Fitting a minibinder to an arginine-lined face of RecX

A greasy patch ringed by charges is an awkward thing to bind. On the regulatory protein RecX from an unclassified Porticoccaceae bacterium, one helix exposes isoleucine, methionine and alanine among several arginines, with a few acidic residues nearby. A binder must cover the nonpolar surface while accommodating the charges around it.

The target sequence: MNESRLSRDAVAGAKSDSDRSPTHASLRIAAMNLLARREHSRAELAEKLGRKLSGQGDYAELLNEVLDRLSEDGLQCDRRFTEAFLRSRCNKGQGPRRIIQELGRCGVESALVNEVLSNSEIDWYEQARLVAIKKYGEEPPKDMRDRARRMRFLQYRGFQADQIGQAIESA

The starting binder, 65 residues with two helices facing the site: ESRMEKMRKQFIKKFKEFALELESSSESSSESARKKKKNYEAFLEAFKKFLEKRAAAQDDDDDDE

Computed backbone of the complex, before any changes:
Amino acid sequence: MNESRLSRDAVAGAKSDSDRSPTHASLRIAAMNLLARREHSRAELAEKLGRKLSGQGDYAELLNEVLDRLSEDGLQCDRRFTEAFLRSRCNKGQGPRRIIQELGRCGVESALVNEVLSNSEIDWYEQARLVAIKKYGEEPPKDMRDRARRMRFLQYRGFQADQIGQAIESA
Amino acid sequence: ESRMEKMRKQFIKKFKEFALELESSSESSSESARKKKKNYEAFLEAFKKFLEKRAAAQDDDDDDE
């Protein structure tokens, strides 16, 4: 007997081990497991969940529905993710260029990143100074080689040239 | 291991219970359906507050998978 019944109701029969397809519930559970550990951007969740799906186009619409619902429920929020990321990376001594770059890799829109940074009112000159003091102490550079070494370190941390110059000269 | 990890597991366990109830939604009583919806909304609010506390505390635990 061929049965072509649409298994939209497979949710009610979740006892079957032959269920190979993801469901809204299973993807939502996976997403909530990730969110329970930390904030995630939408793109980050999409990537992690898509990886678990073995990535065929048939699941893209289901995935977007799950992500939309998580956002509607307030469980996932790119602004909240960006704010948490900024605080964490700033506390680790990263400068603004590196933070912006990494947020872009997480798929956060540049307009939102810029808004969150602007609203934070972080004094990046003071941050560069504190990072330099923590690494090298309060003594000024001994010579031009030491100065260049310190500048390269702060640039690697993602500070801008004027922030770096002030951090080294006004120490 | 940590209090936060225990809370995470409890939230996920509780959500799985709600998911099963919602998926088997052949409820006959409107009072029962209203109570389930109210309980689920309370759960979502509690989970959102847990997530916000994690964000505000800002932990440098970045190995989450």

Every structure here is computed, and every effect on binding comes from a prediction model's assessment of the interface, not from measurement. Mutations are always in the binder, and each design is compared with the parent sequence, the best one so far.

The first design is F15->I + D59->S. F15 lies in the first helix against target R28, I29 and M32, while D59 sits in the tail with no steady partner. The pair comes out far ahead in the prediction and becomes the parent sequence. I15 meets target I29, M32 and N33, and the binder shifts so that its R54 gains a hydrogen bond to the backbone of target L35. The smaller side chain may let the helices settle better, though two mutations share the result.

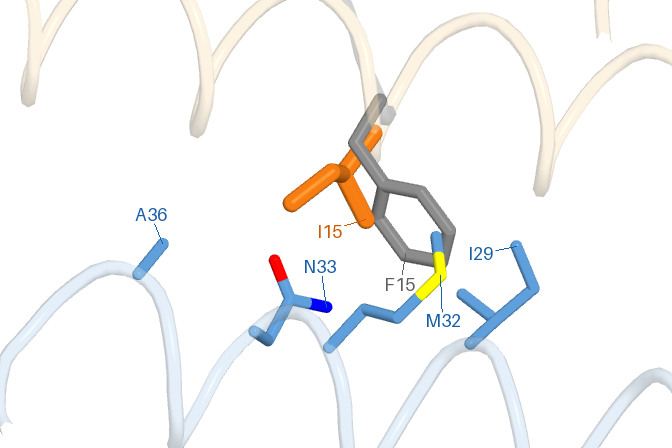
F15->I near target I29, M32, N33 and A36, with the old binder overlaid on the new pose; old side chains are gray, new ones orange and target residues blue. Only one of the repeated predictions is pictured each time, with dashes for its possible hydrogen bonds; the text counts only contacts that most of the models share.

Next comes K16->E + K37->E + Q58->N + D60->E. Neither lysine holds a steady contact, Q58 rests on target R87, and D60 grazes target N91. The set is expected to enhance affinity, and all four are kept. N58 hydrogen-bonds to target R87 through the backbone, and E16 brushes target N33. Added negative charge plausibly suits this arginine-rich face, but no single mutation can be credited.

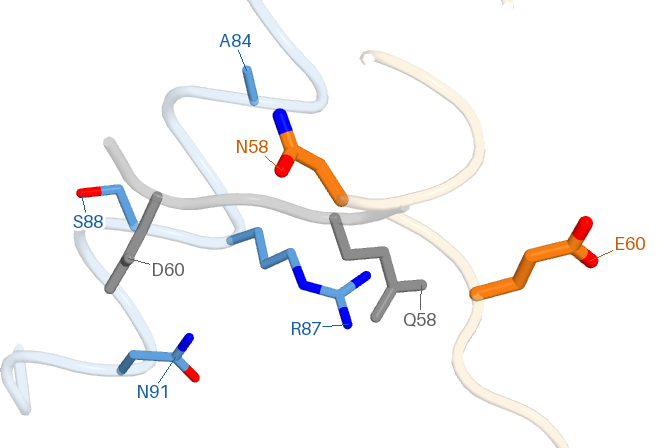
Q58->N and D60->E with target A84, R87, S88 and N91.

I15->F restores the ring where isoleucine touches target I29, M32 and N33. This is computed to be strongly unfavorable. The phenylalanine reaches target R28 again, the binder moves, and its I12 leaves target A36 and R37. Position 15 apparently needs the more compact shape, which suggests that it drove the first gain.

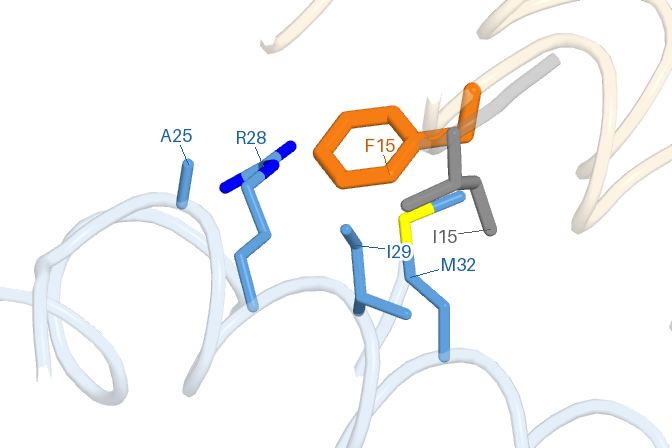
I15->F near target A25, R28, I29 and M32, with the old binder overlaid on the new pose.

In E23->Q + F50->I, the glutamate forms a salt bridge with target R20, and the phenylalanine only skims target A36. The design falls far behind in the prediction, with no reliable placement on the target. Losing the charge pair could be responsible, as could losing a ring that may brace the binder.

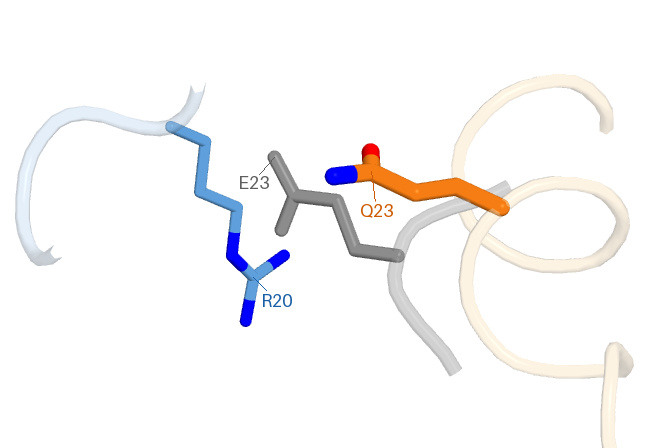
E23->Q near target R20, with the variant overlaid on the parent's pose.

L22->D + E60->A replaces a leucine covering target A25, S26 and I29, along with a free tail residue. It is predicted to be deleterious. D22 keeps just a slight touch on target A25, probably because a short, charged side chain is poor cover for a largely nonpolar spot.

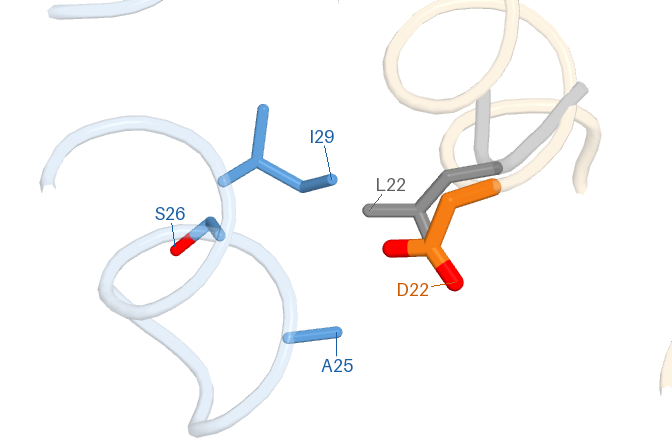
L22->D with target A25, S26 and I29.

Y40->L + L44->M alters the second helix, where Y40 hydrogen-bonds to target R28 and leans on target M32, and L44 lightly touches both, plus target L75. The pair is expected to reduce affinity. M44 contacts those three more fully, but L40 merely grazes target I29. The extra packing may not repay the loss of the tyrosine's interactions.

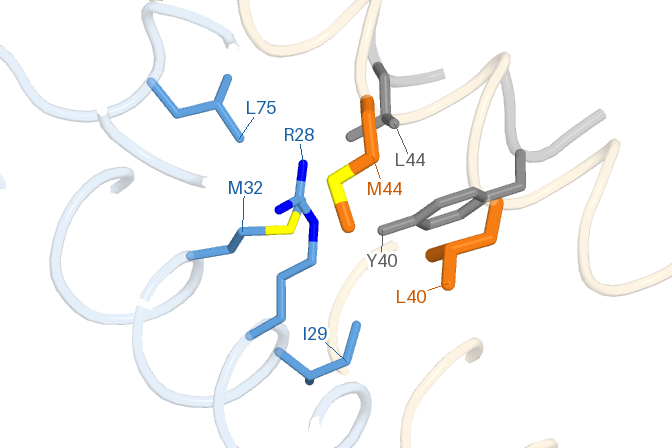
Y40->L and L44->M with target R28, I29, M32 and L75.

S26->R changes a binder loop residue that has no regular contact with RecX. It comes out behind in the prediction. The arginine finds no partner either, yet the pose shifts and binder F43 loses target M32. Local contacts do not explain this, though positive charge may be unwelcome near so many arginines.

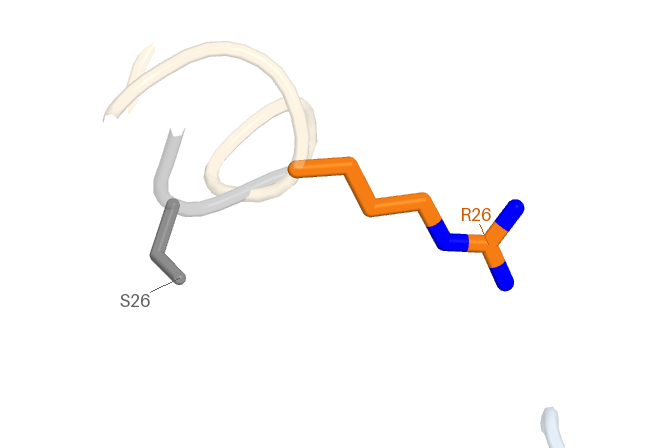
S26->R with the old binder overlaid on the new pose and no target residue near enough to draw.

F43->L shrinks a side chain that sits against target M32. The computed effect is very unfavorable. Leucine still reaches the methionine, but the binder slides, and its L22 lets go of target A25 and S26. The ring probably helps set the position of the helices.

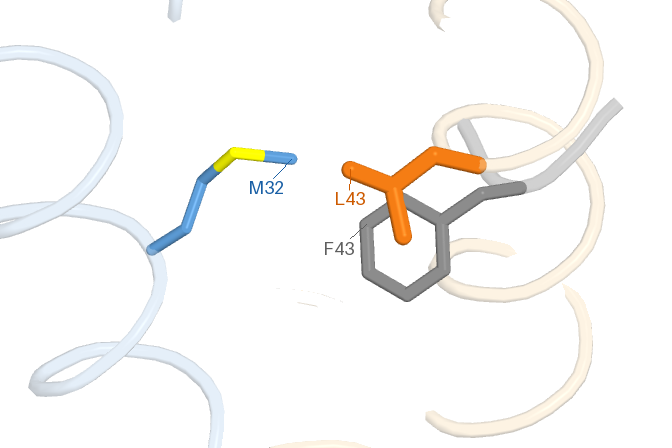
F43->L beside target M32.

E16->V + E23->Q + F47->V + R54->I touches both helices. E16 brushes target N33, E23 pairs with target R20, and F47 spans target M32, L35, A36 and L75. R54 hydrogen-bonds to the backbone of target L35 and A36, lies along target R38 and pairs with target E39. The combination is predicted to be deleterious. The binder docks differently, with V16 on target M32, I54 on target R80, and only faint contacts from Q23 and V47. Removing so many anchors likely frees it to move.

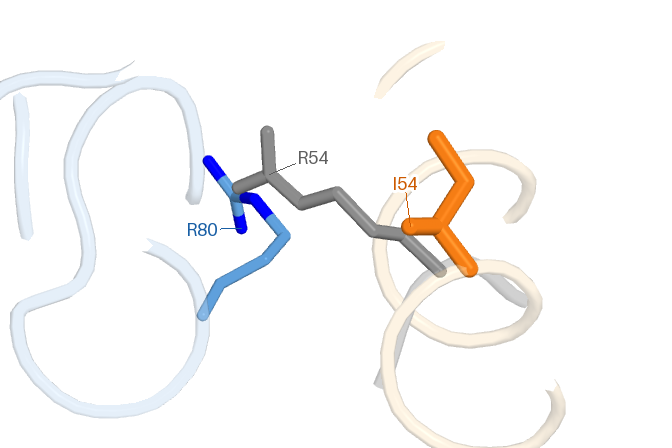
R54->I near target R80, with the old binder overlaid on the new pose.

S59->L + E60->V makes the tail greasier where S59 grazes target R87 and E60 has no steady partner. The prediction is essentially neutral, and the parent sequence stays. L59 now rests on target R87, but a contact this peripheral seems to add little.

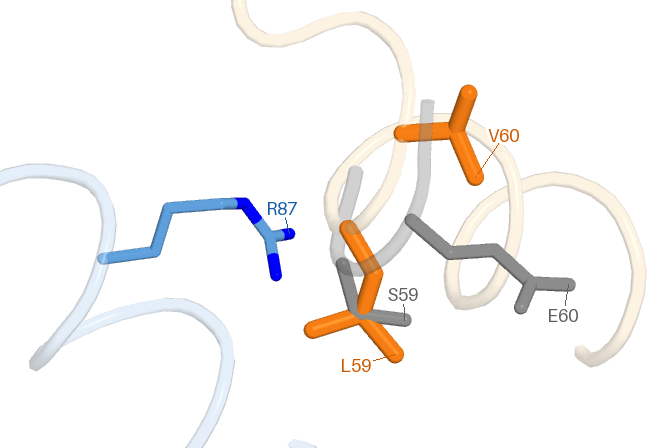
S59->L and E60->V near target R87, with the old binder overlaid on the new pose.

L51->Y enlarges the second-helix residue that meets target L75. It is expected to reduce affinity sharply, and the model cannot dock it convincingly. A bulky ring with a hydroxyl may simply not fit here.

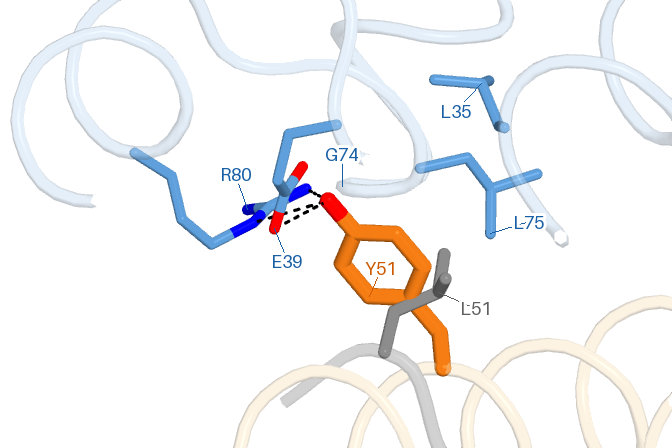
L51->Y with target L35, E39, G74, L75 and R80.

L51->A trims that same partner of target L75. This is computed to be unfavorable, though less so than tyrosine. Alanine only brushes target E39 and R80, and as the binder shifts, its F47 loses target M32. Together, the two designs suggest a space sized for leucine.

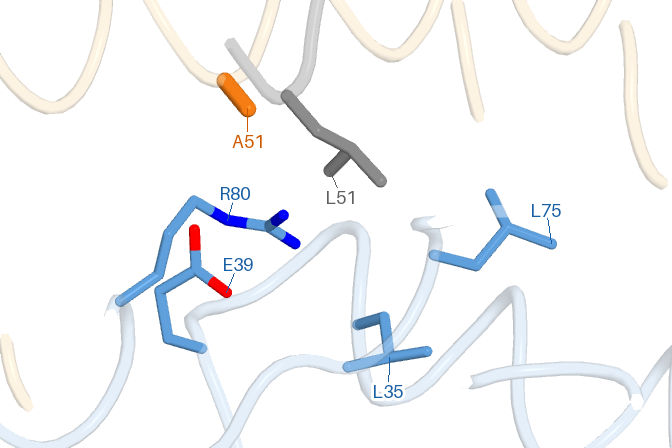
L51->A with target L35, E39, L75 and R80.

In F43->L + L44->K + A55->Q + N58->F, the old residues contact target M32 (F43), R80 (A55) and R87 (N58), while L44 lightly touches target R28, M32 and L75. The design comes out behind in the prediction. K44 forms a salt bridge with target D73 but sits near target R69, and the other three keep their partners in a shifted pose. F43->L is a likely culprit, given its effect alone.

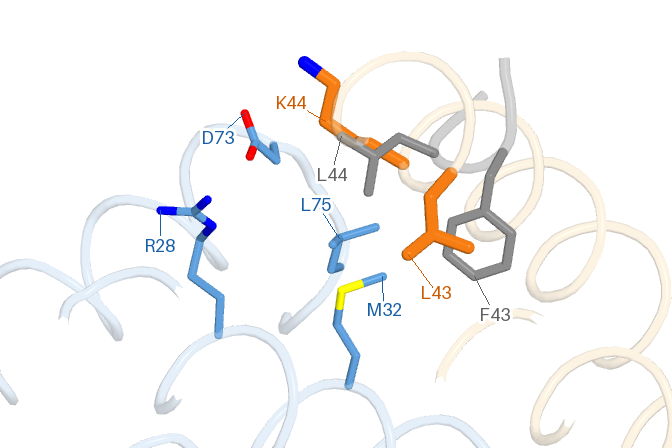
F43->L and L44->K with target R28, M32, D73 and L75.

R8->K + F18->W + F47->W + R54->Q changes R8, which lies against target A36 and R37, and F18, which skims target I29. It also replaces F47 on the nonpolar patch and R54 with its polar network. The set is predicted to be highly deleterious, leaving no dependable binding mode. The tryptophans may crowd the interface, and glutamine cannot form a salt bridge with target E39.

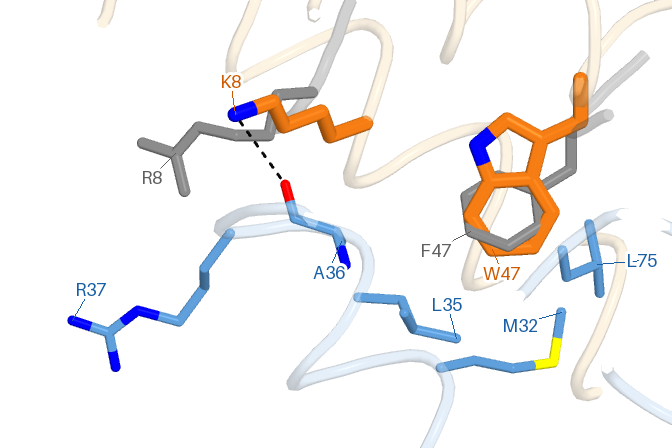
F47->W and R8->K with target M32, L35, A36, R37 and L75.

F18->E puts a charge in the first helix, where the ring only just reaches target I29. It lands far behind in the prediction. E18 has no steady partner, and binder I12, L22 and Y40 each lose a contact. The ring's slight touch hardly explains this, so it may mainly support the binder's own fold.

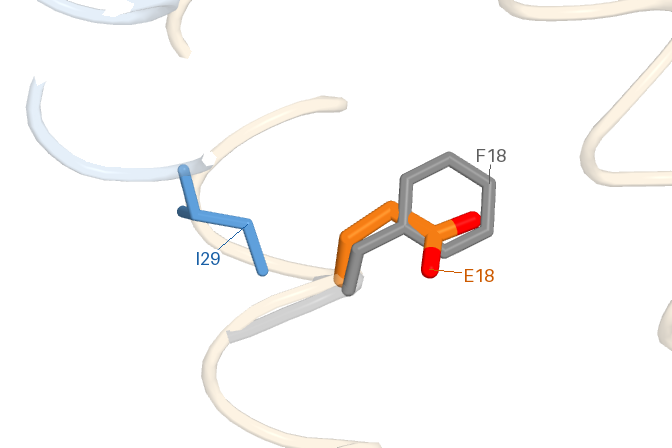
F18->E near target I29.

S59->A removes a hydroxyl from the tail residue grazing target R87. The effect is predicted to be neutral, so serine remains. Alanine makes the same faint contact, as befits a tolerant position.

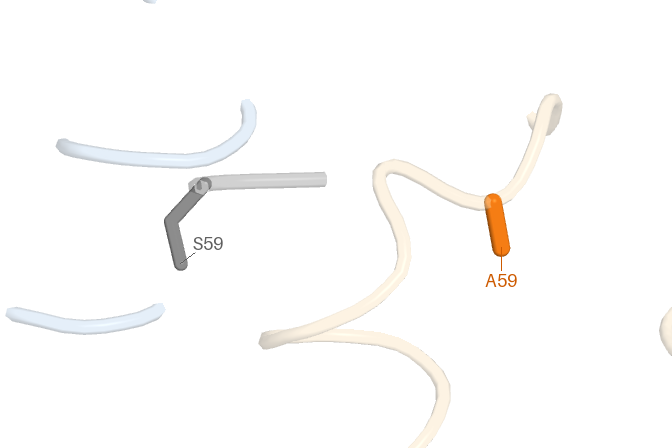
S59->A with the old binder overlaid on the new pose and no target residue near enough to draw.

L44->E places an acid where leucine loosely meets target R28, M32 and L75. It is predicted to be beneficial and joins the parent sequence. E44 forms a salt bridge with target R28 and lies against target M32. That pairing apparently outweighs both the nearby negative charge of target D73 and the loss of binder Y40's hydrogen bond to the same arginine.

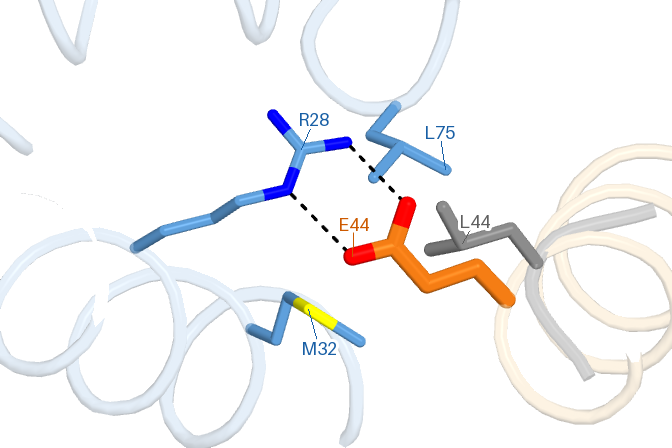
L44->E with target R28, M32 and L75.

F18->M + L22->K + F50->L + D62->T replaces the rings skimming target I29 and A36, the leucine over target A25, S26 and I29, and a free tail residue. Affinity is expected to drop steeply, and no trustworthy pose emerges. Charge at position 22 or weaker internal packing could each contribute.

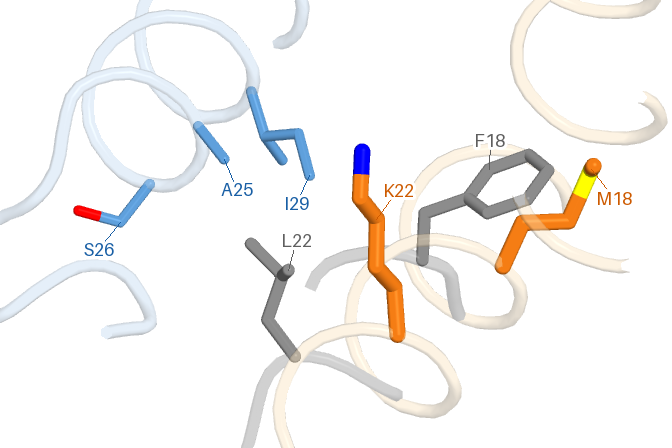
L22->K and F18->M near target A25, S26 and I29, with the variant overlaid on the parent's pose.

R8->D + I15->H + F43->L + E44->Y changes R8, beside target A36 and R37, and three residues around target M32, including the one paired with target R28. The result is computed to be strongly unfavorable, with the binder's placement uncertain. Disturbing so much around the methionine is a plausible cause, although the mutations cannot be separated.

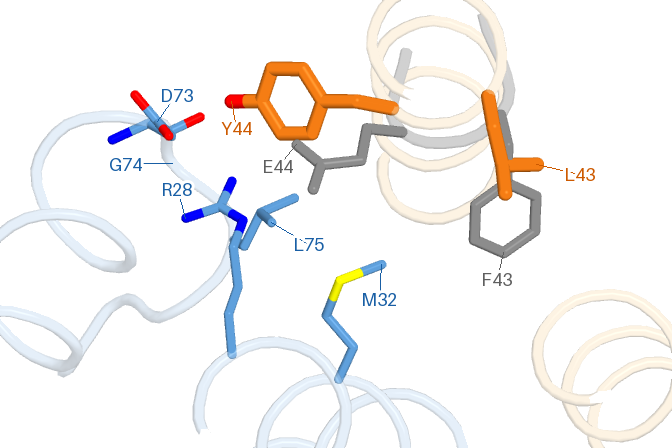
E44->Y and F43->L near target R28, M32, D73, G74 and L75, with the variant overlaid on the parent's pose.

The best design overall carries F15->I + K16->E + K37->E + L44->E + Q58->N + D59->S + D60->E. It comes out far ahead of the start in the prediction, with a confidently modelled interface.

Its sequence: ESRMEKMRKQFIKKIEEFALELESSSESSSESARKKEKNYEAFEEAFKKFLEKRAAANSEDDDDE

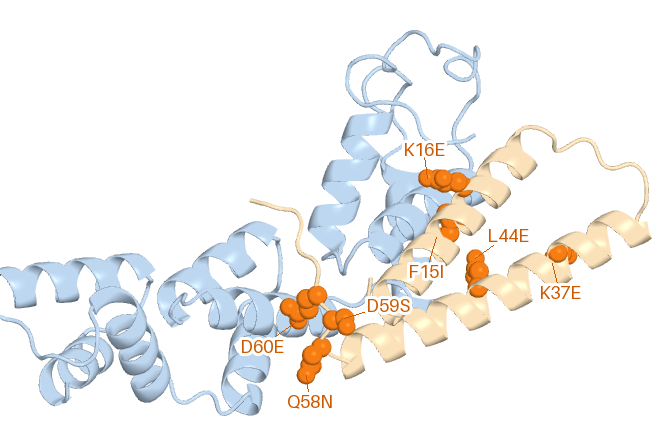
The final complex, with the target pale blue, the binder pale orange and side chains that differ from the start as orange spheres.

The predictions favor closely fitted nonpolar cover around target M32: a compact isoleucine at binder position 15 and phenylalanines at 43 and 47. Leucines extend it, at 22 over target A25, S26 and I29, and at 51 against target L75, while binder R8 and I12 cover target A36 and R37. At the rim, they favor glutamate at 44 for target R28 and arginine at 54 for target E39 and the nearby backbone. The evidence for 8, 22, 47 and 54 comes from combined mutations, and 12 is never varied.

The changes to avoid are phenylalanine at 15, leucine at 43, a much larger or smaller residue at 51, arginine at binder position 26, and charge at 18 or probably 22. Tail positions 59 and 60 appear to tolerate substitution, with little predicted gain.